Biochemist: The target is a bacterial thioredoxin family protein: MRLPFKVLAIIVMLTSTARAELPAATATAVNQALSSGKPTLIDFGLRTCPVCKKMAPYLESLSNEYQGRANILFIDVRADQTTAQKFRVQMLPTQIFINPQGKEIQRHTGFMDKENIVKGLKSAGLK

The starting nanobody, numbered sequentially like the target, is: QVQLQESGGGLVQAGGSLRLSCAVSGSNFIIYEMGWYRQAPGKQREFVASILNNGDISYRDSVKGRFTISRDNAKNTVYLQMNSLKPEDTAVYYCNAAVYTVNNWDMLYLYWGQGTQVTVSS

Predicted complex (target, then binder):
Amino acid sequence: MRLPFKVLAIIVMLTSTARAELPAATATAVNQALSSGKPTLIDFGLRTCPVCKKMAPYLESLSNEYQGRANILFIDVRADQTTAQKFRVQMLPTQIFINPQGKEIQRHTGFMDKENIVKGLKSAGLK
Amino acid sequence: QVQLQESGGGLVQAGGSLRLSCAVSGSNFIIYEMGWYRQAPGKQREFVASILNNGDISYRDSVKGRFTISRDNAKNTVYLQMNSLKPEDTAVYYCNAAVYTVNNWDMLYLYWGQGTQVTVSS
């Protein structure tokens, strides 16, 4: 009865230091996503990129929300130059939207908010 | 609009040293991150070292303690000092820059140099 606010404040302070971000996808995970029959977003970036950092919580949140309905992947171009070169990525961040048949239908460079990411996924076949 | 020119590669005996340079030229850009990558024949291009505008440095584990990245802001030049070279360091070394344009802070543009060959003989 006398602990609720102080305990909550400690928990809030601990959670406020957590960073919400997707783990970097492997080339295998990309290939599995493209053959999954689901629409896919691949976000190319760097962990050090300020715009990429602003988007990271959006990607993590949408990946959780659309689990099972869409693939949302992050490629760290420092760790995977081969995939970045395959997709001809020259600017960061770059978002590539791929339909359930594995075909790129559009790409965007620069910052995207949640609403525009969802619009891109719908254009790629998200129901 | 941004050009990168590497120099300083060559042939060196194992245990030797080389210093690579990468000069950045052009206008209307702000360098955010400079880095070195390398690619041996038949292998994927791999990260070697990077330095951010704020001075933060990262290295590939296999080069830590042997390689040092540094930067001369007045010359827009990044360096890679490579000591205690091993035959497995043989590769083409590429300079990379991630830059903002002065008119667009929503993205980083990636530029690559043409590469410089480093050959370490045993």

Structural biologist: Every structure and every gain, loss or tie here is computed rather than measured.

Biochemist: What happens with Y100F and D106N in the binder's CDR3?

Structural biologist: Y100 grazes target P50, while D106 brushes target V51, L92, P93, G110 and F111. The pair is predicted to be very harmful. No reliable binding arrangement emerges, which such light contacts don't explain.

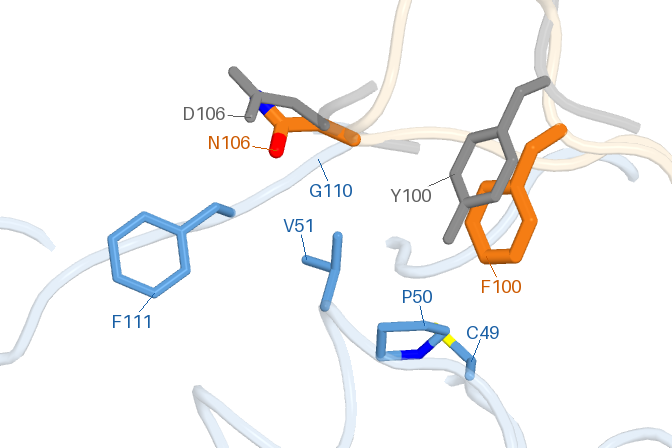
Y100F and D106N near target P50, V51 and F111, with old side chains gray, new ones orange and target residues blue. In every panel, a dashed line is a polar contact in that particular model; the text counts only contacts that most of the models share.

Biochemist: And Y32P in CDR1 with L52S in CDR2?

Structural biologist: Y32 hydrogen-bonds to the backbone of target T48 and rests against P50; L52 leans on T48. Predicted binding is weaker. Neither replacement holds a contact, and new interactions elsewhere apparently cannot make up for releasing this target loop.

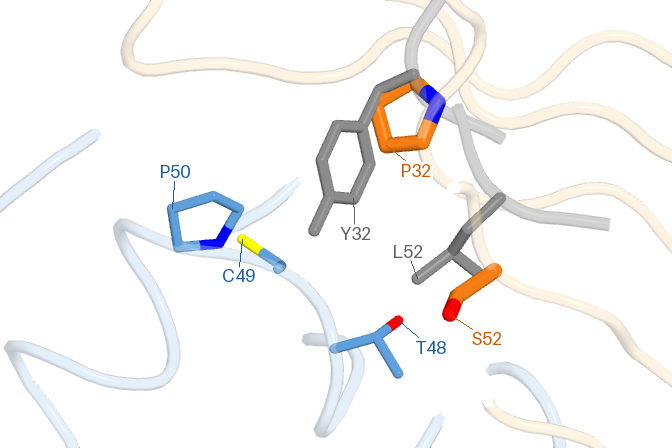
Y32P and L52S with target T48, C49 and P50.

Biochemist: What about L108R with L110K in CDR3?

Structural biologist: L108 touches target C49 and L110 touches Q90 and L92. They also form backbone hydrogen bonds with L92 and Q90, respectively. The swaps are predicted to diminish binding sharply, leaving the placement uncertain. Two positive charges probably suit this largely nonpolar patch poorly.

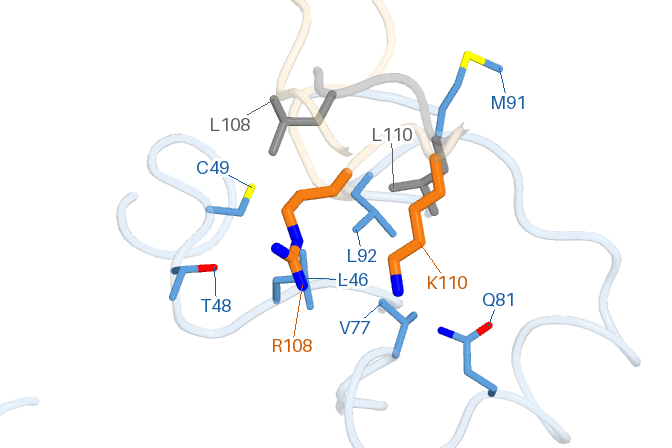
L108R and L110K, overlaid on the parent's pose, with target C49, M91 and L92.

Biochemist: How does S50T in CDR2 fare?

Structural biologist: S50 only skims target R78. The swap is computed to be unfavorable. Threonine skims R78 too, so the contacts offer no explanation.

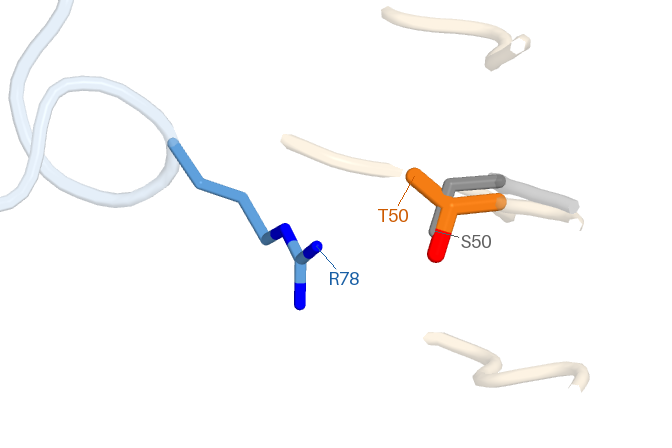
S50T beside target R78.

Biochemist: And A98L in CDR3?

Structural biologist: A98 has no lasting contact with the target. This swap is predicted to be helpful, and the mutant becomes the parent sequence. Leucine reaches target L46, plausibly filling nonpolar space that alanine leaves empty.

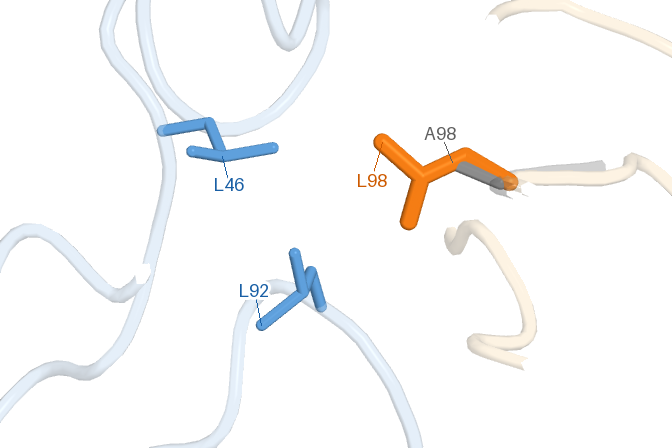
A98L with target L46 and L92.

Biochemist: What do L52Q and L110H do on that background?

Structural biologist: L52 sits against target T48, and L110 has its backbone bond to Q90. Predicted binding is much weaker, with no dependable docking. Both leucines become more polar, which may cost hydrophobic burial, but I can't apportion the blame.

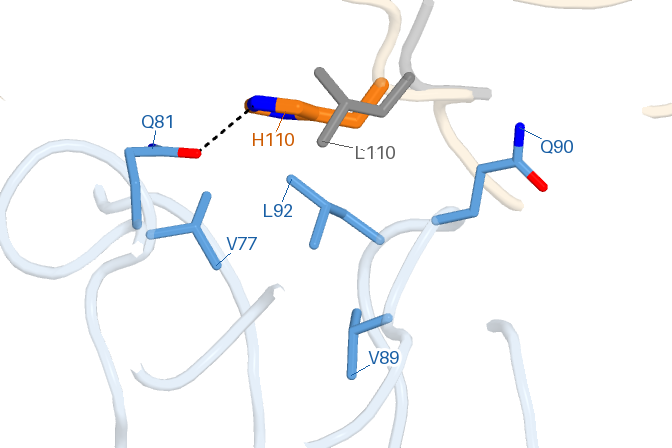
L110H with target V77, Q90 and L92.

Biochemist: Suppose the binder takes L108G.

Structural biologist: L108 contacts target C49 and bonds to the L92 backbone. The swap is predicted to be harmful. Glycine retains the bond but loses C49, and binder L98 trades target L46 for C49. Leucine's bulk seems to matter, and glycine may also loosen the loop.

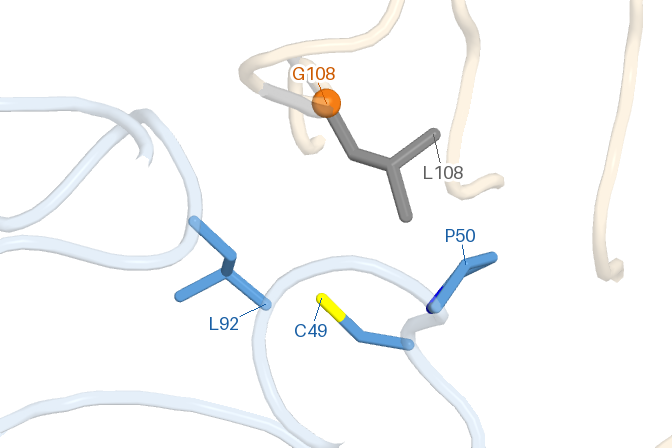
L108G with target C49, P50 and L92.

Biochemist: And Y32S alone?

Structural biologist: Y32 supplies the bond to target T48 and the contact with P50. The change is computed to be strongly unfavorable. Both interactions vanish, as does binder L98's contact with L46. Serine has a hydroxyl but is presumably too short to reach.

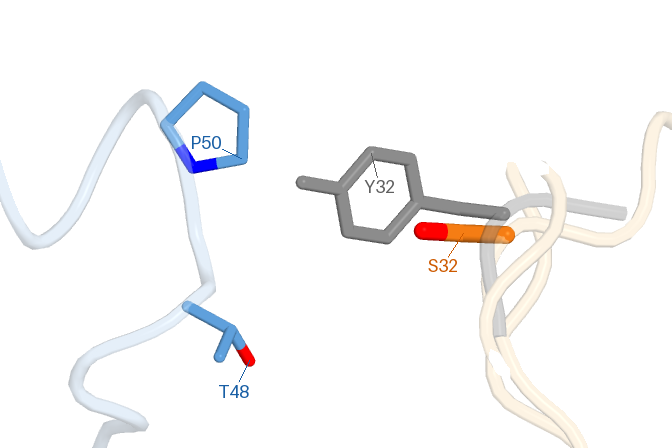
Y32S with target T48 and P50.

Biochemist: What about S58K in CDR2 together with L110K?

Structural biologist: S58 lightly touches target R78, and L110 bonds to the Q90 backbone. They are predicted to diminish binding greatly. The nanobody docks differently, and neither lysine engages the target consistently. Repulsion from R78 or the cost of burying a charge at binder position 110 could be responsible.

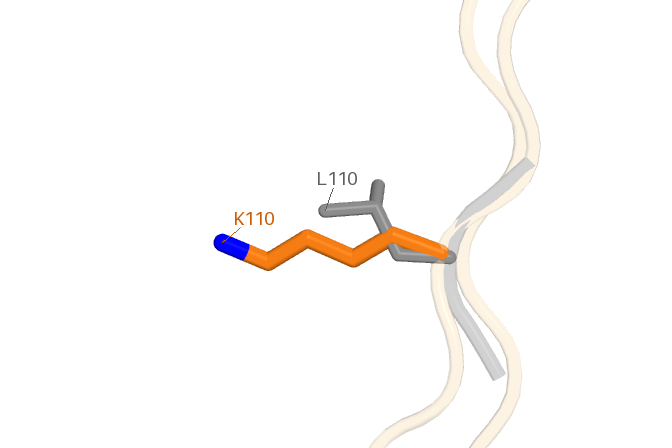
L110K, with the old binder overlaid on the new pose and no target residue near enough to draw.

Biochemist: How about Y100E with L108F?

Structural biologist: Y100 grazes target P50, while L108 meets C49 and bonds to L92. This mutant is predicted to be very harmful. E100 loses touch, whereas F108 keeps leucine's interactions and adds P50. Binder Y37 and N96 gain hydrogen bonds to target R78, but Y32 loses its bond to T48, and the framework loses packing against R78 and Q81. The swaps may shift the interface at the expense of established contacts.

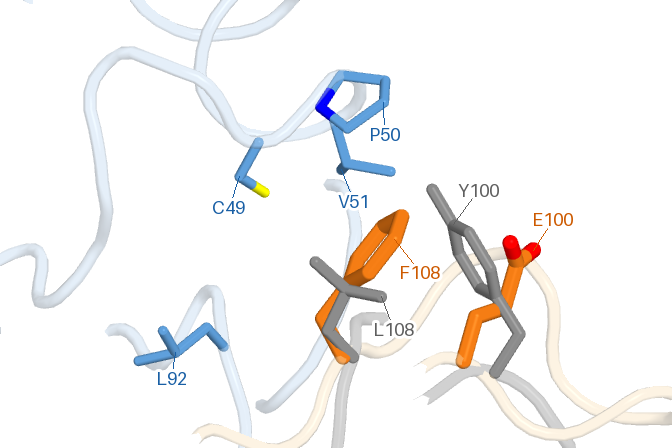
Y100E and L108F with target C49, P50, V51 and L92.

Biochemist: What does L110I do?

Structural biologist: In the parent, L110's one steady interaction is its backbone bond to target Q90. The swap is predicted to boost binding, so it joins A98L in the parent sequence. Isoleucine keeps the bond and nestles against Q90, M91 and L92, although binder L98 lets go of L46. Branching close to the backbone may favor an extended conformation and a snugger fit.

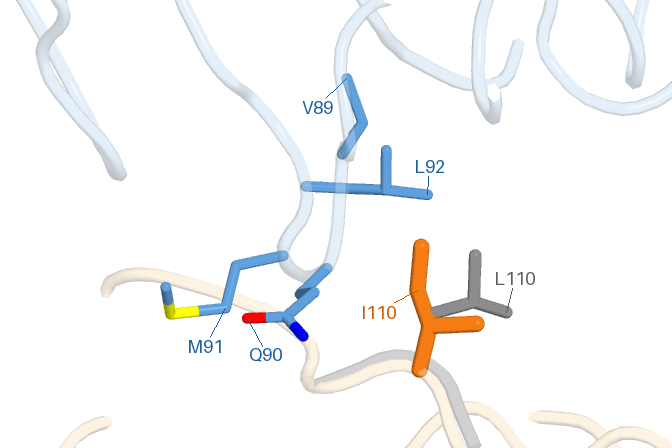
L110I with target V89, Q90, M91 and L92.

Biochemist: And Y32H combined with Y109T in CDR3?

Structural biologist: Y32 engages target T48 and P50, and Y109 lies against M91. Predicted binding is stronger, and both swaps enter the parent sequence. H32, also a ring that can donate a hydrogen bond, preserves tyrosine's interactions. T109 still touches M91, while binder I110 no longer does. The contacts don't explain the gain, and neither swap can be credited alone.

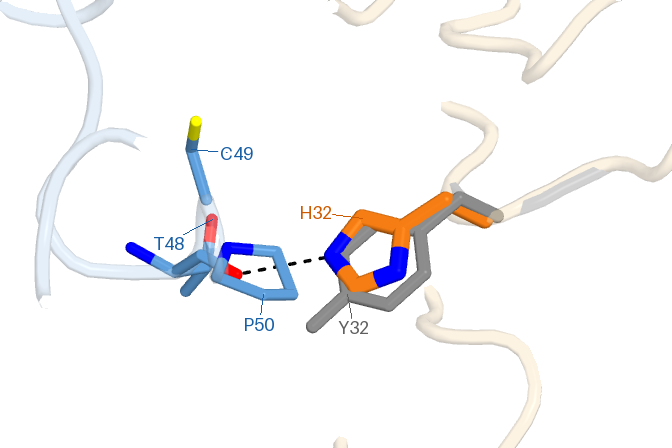
Y32H with target T48, C49 and P50.

Biochemist: What happens with D106V and I110L?

Structural biologist: D106 now lies against target F111 and bonds to its backbone. I110 bonds to Q90 and touches Q90 and L92. The pair is computed to be highly unfavorable. V106 merely brushes V51, and L110 keeps only the bond, though binder L98 regains L46. Undoing the isoleucine swap probably contributes, while valine's share is unclear.

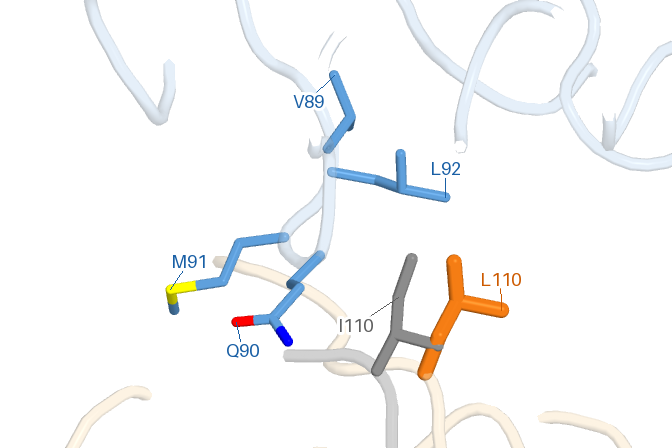
I110L with target V89, Q90, M91 and L92.

Biochemist: And I110F?

Structural biologist: I110 has that same backbone bond and fit against target Q90 and L92. The swap is predicted to diminish binding. Phenylalanine retains these and reaches V77, but binder R45 loses target Q81. The ring may be bulky enough to nudge the framework away.

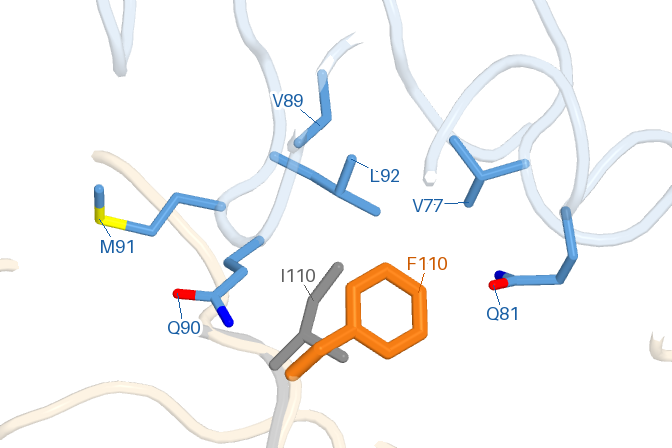
I110F with target V77, Q81, Q90 and L92.

Biochemist: What about H32L?

Structural biologist: H32 bonds to the backbone of target T48 and touches P50. The change is predicted to be harmful. Leucine keeps P50, but its side chain cannot hydrogen-bond, which likely accounts for the loss.

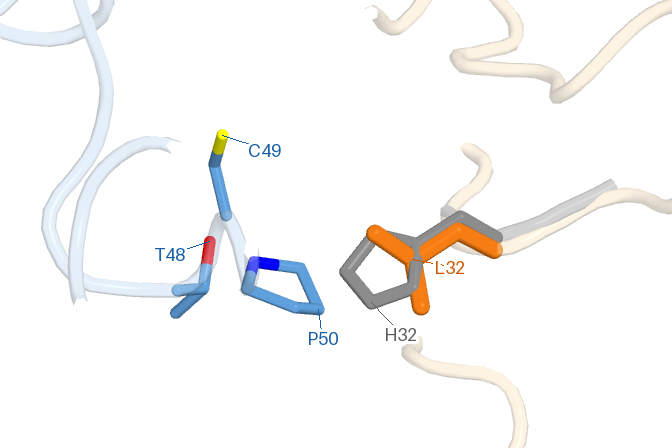
H32L with target T48, C49 and P50.

Biochemist: And D106E?

Structural biologist: D106 rests against target F111, joined backbone to backbone. The swap is predicted to be harmless but no improvement, so the parent sequence stays. E106 only brushes V51, L92, P93, G110 and F111. The F111 bond therefore looks dispensable, and the retained negative charge may matter more.

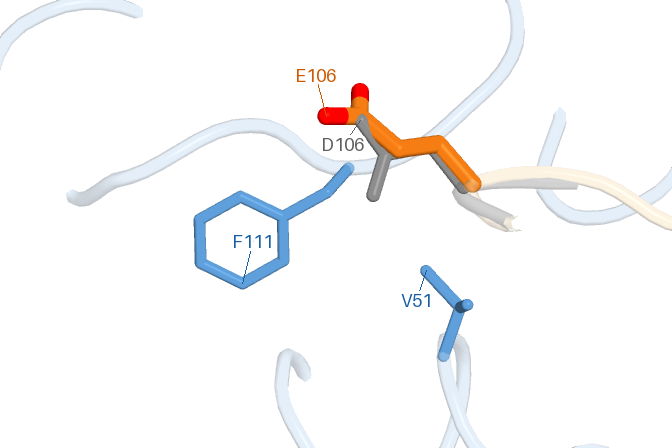
D106E with target V51 and F111.

Biochemist: Which design comes out best overall?

Structural biologist: The one carrying Y32H, A98L, Y109T and L110I. Its interface is confidently modelled, and its predicted binding is much stronger than the starting nanobody's: QVQLQESGGGLVQAGGSLRLSCAVSGSNFIIHEMGWYRQAPGKQREFVASILNNGDISYRDSVKGRFTISRDNAKNTVYLQMNSLKPEDTAVYYCNALVYTVNNWDMLTIYWGQGTQVTVSS

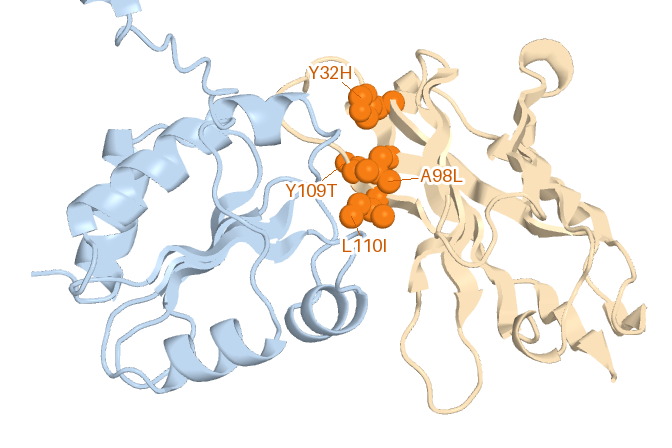
The final complex, with the target pale blue, the binder pale orange and side chains that differ from the start as orange spheres.

Biochemist: So what does this target want from a binder?

Structural biologist: The predictions favor a CDR3 running along target Q90 to L92, with backbone bonds from binder positions 108 and 110. Leucine suits 108, against C49, and isoleucine is the preferred fit at 110. Binder M107 covers target M91, T109 and G110, and threonine at 109 suffices to touch M91. Either acidic residue serves at 106, and leucine beats alanine at 98, even though its L46 contact does not persist.

At target T48 and P50, they favor a hydrogen-bonding ring, histidine or tyrosine, at binder position 32, supported by E33 and L52 against T48. The framework contributes too: Y37, R45, F47 and W112 meet target R78 or Q81, and Q44 bonds to T82.

The predictions argue against small or purely nonpolar residues at binder position 32, glycine at 108, phenylalanine at 110 and threonine at 50. Charged or polar replacements for the interface leucines, and changes to Y100, also look risky, though that evidence comes only from paired swaps.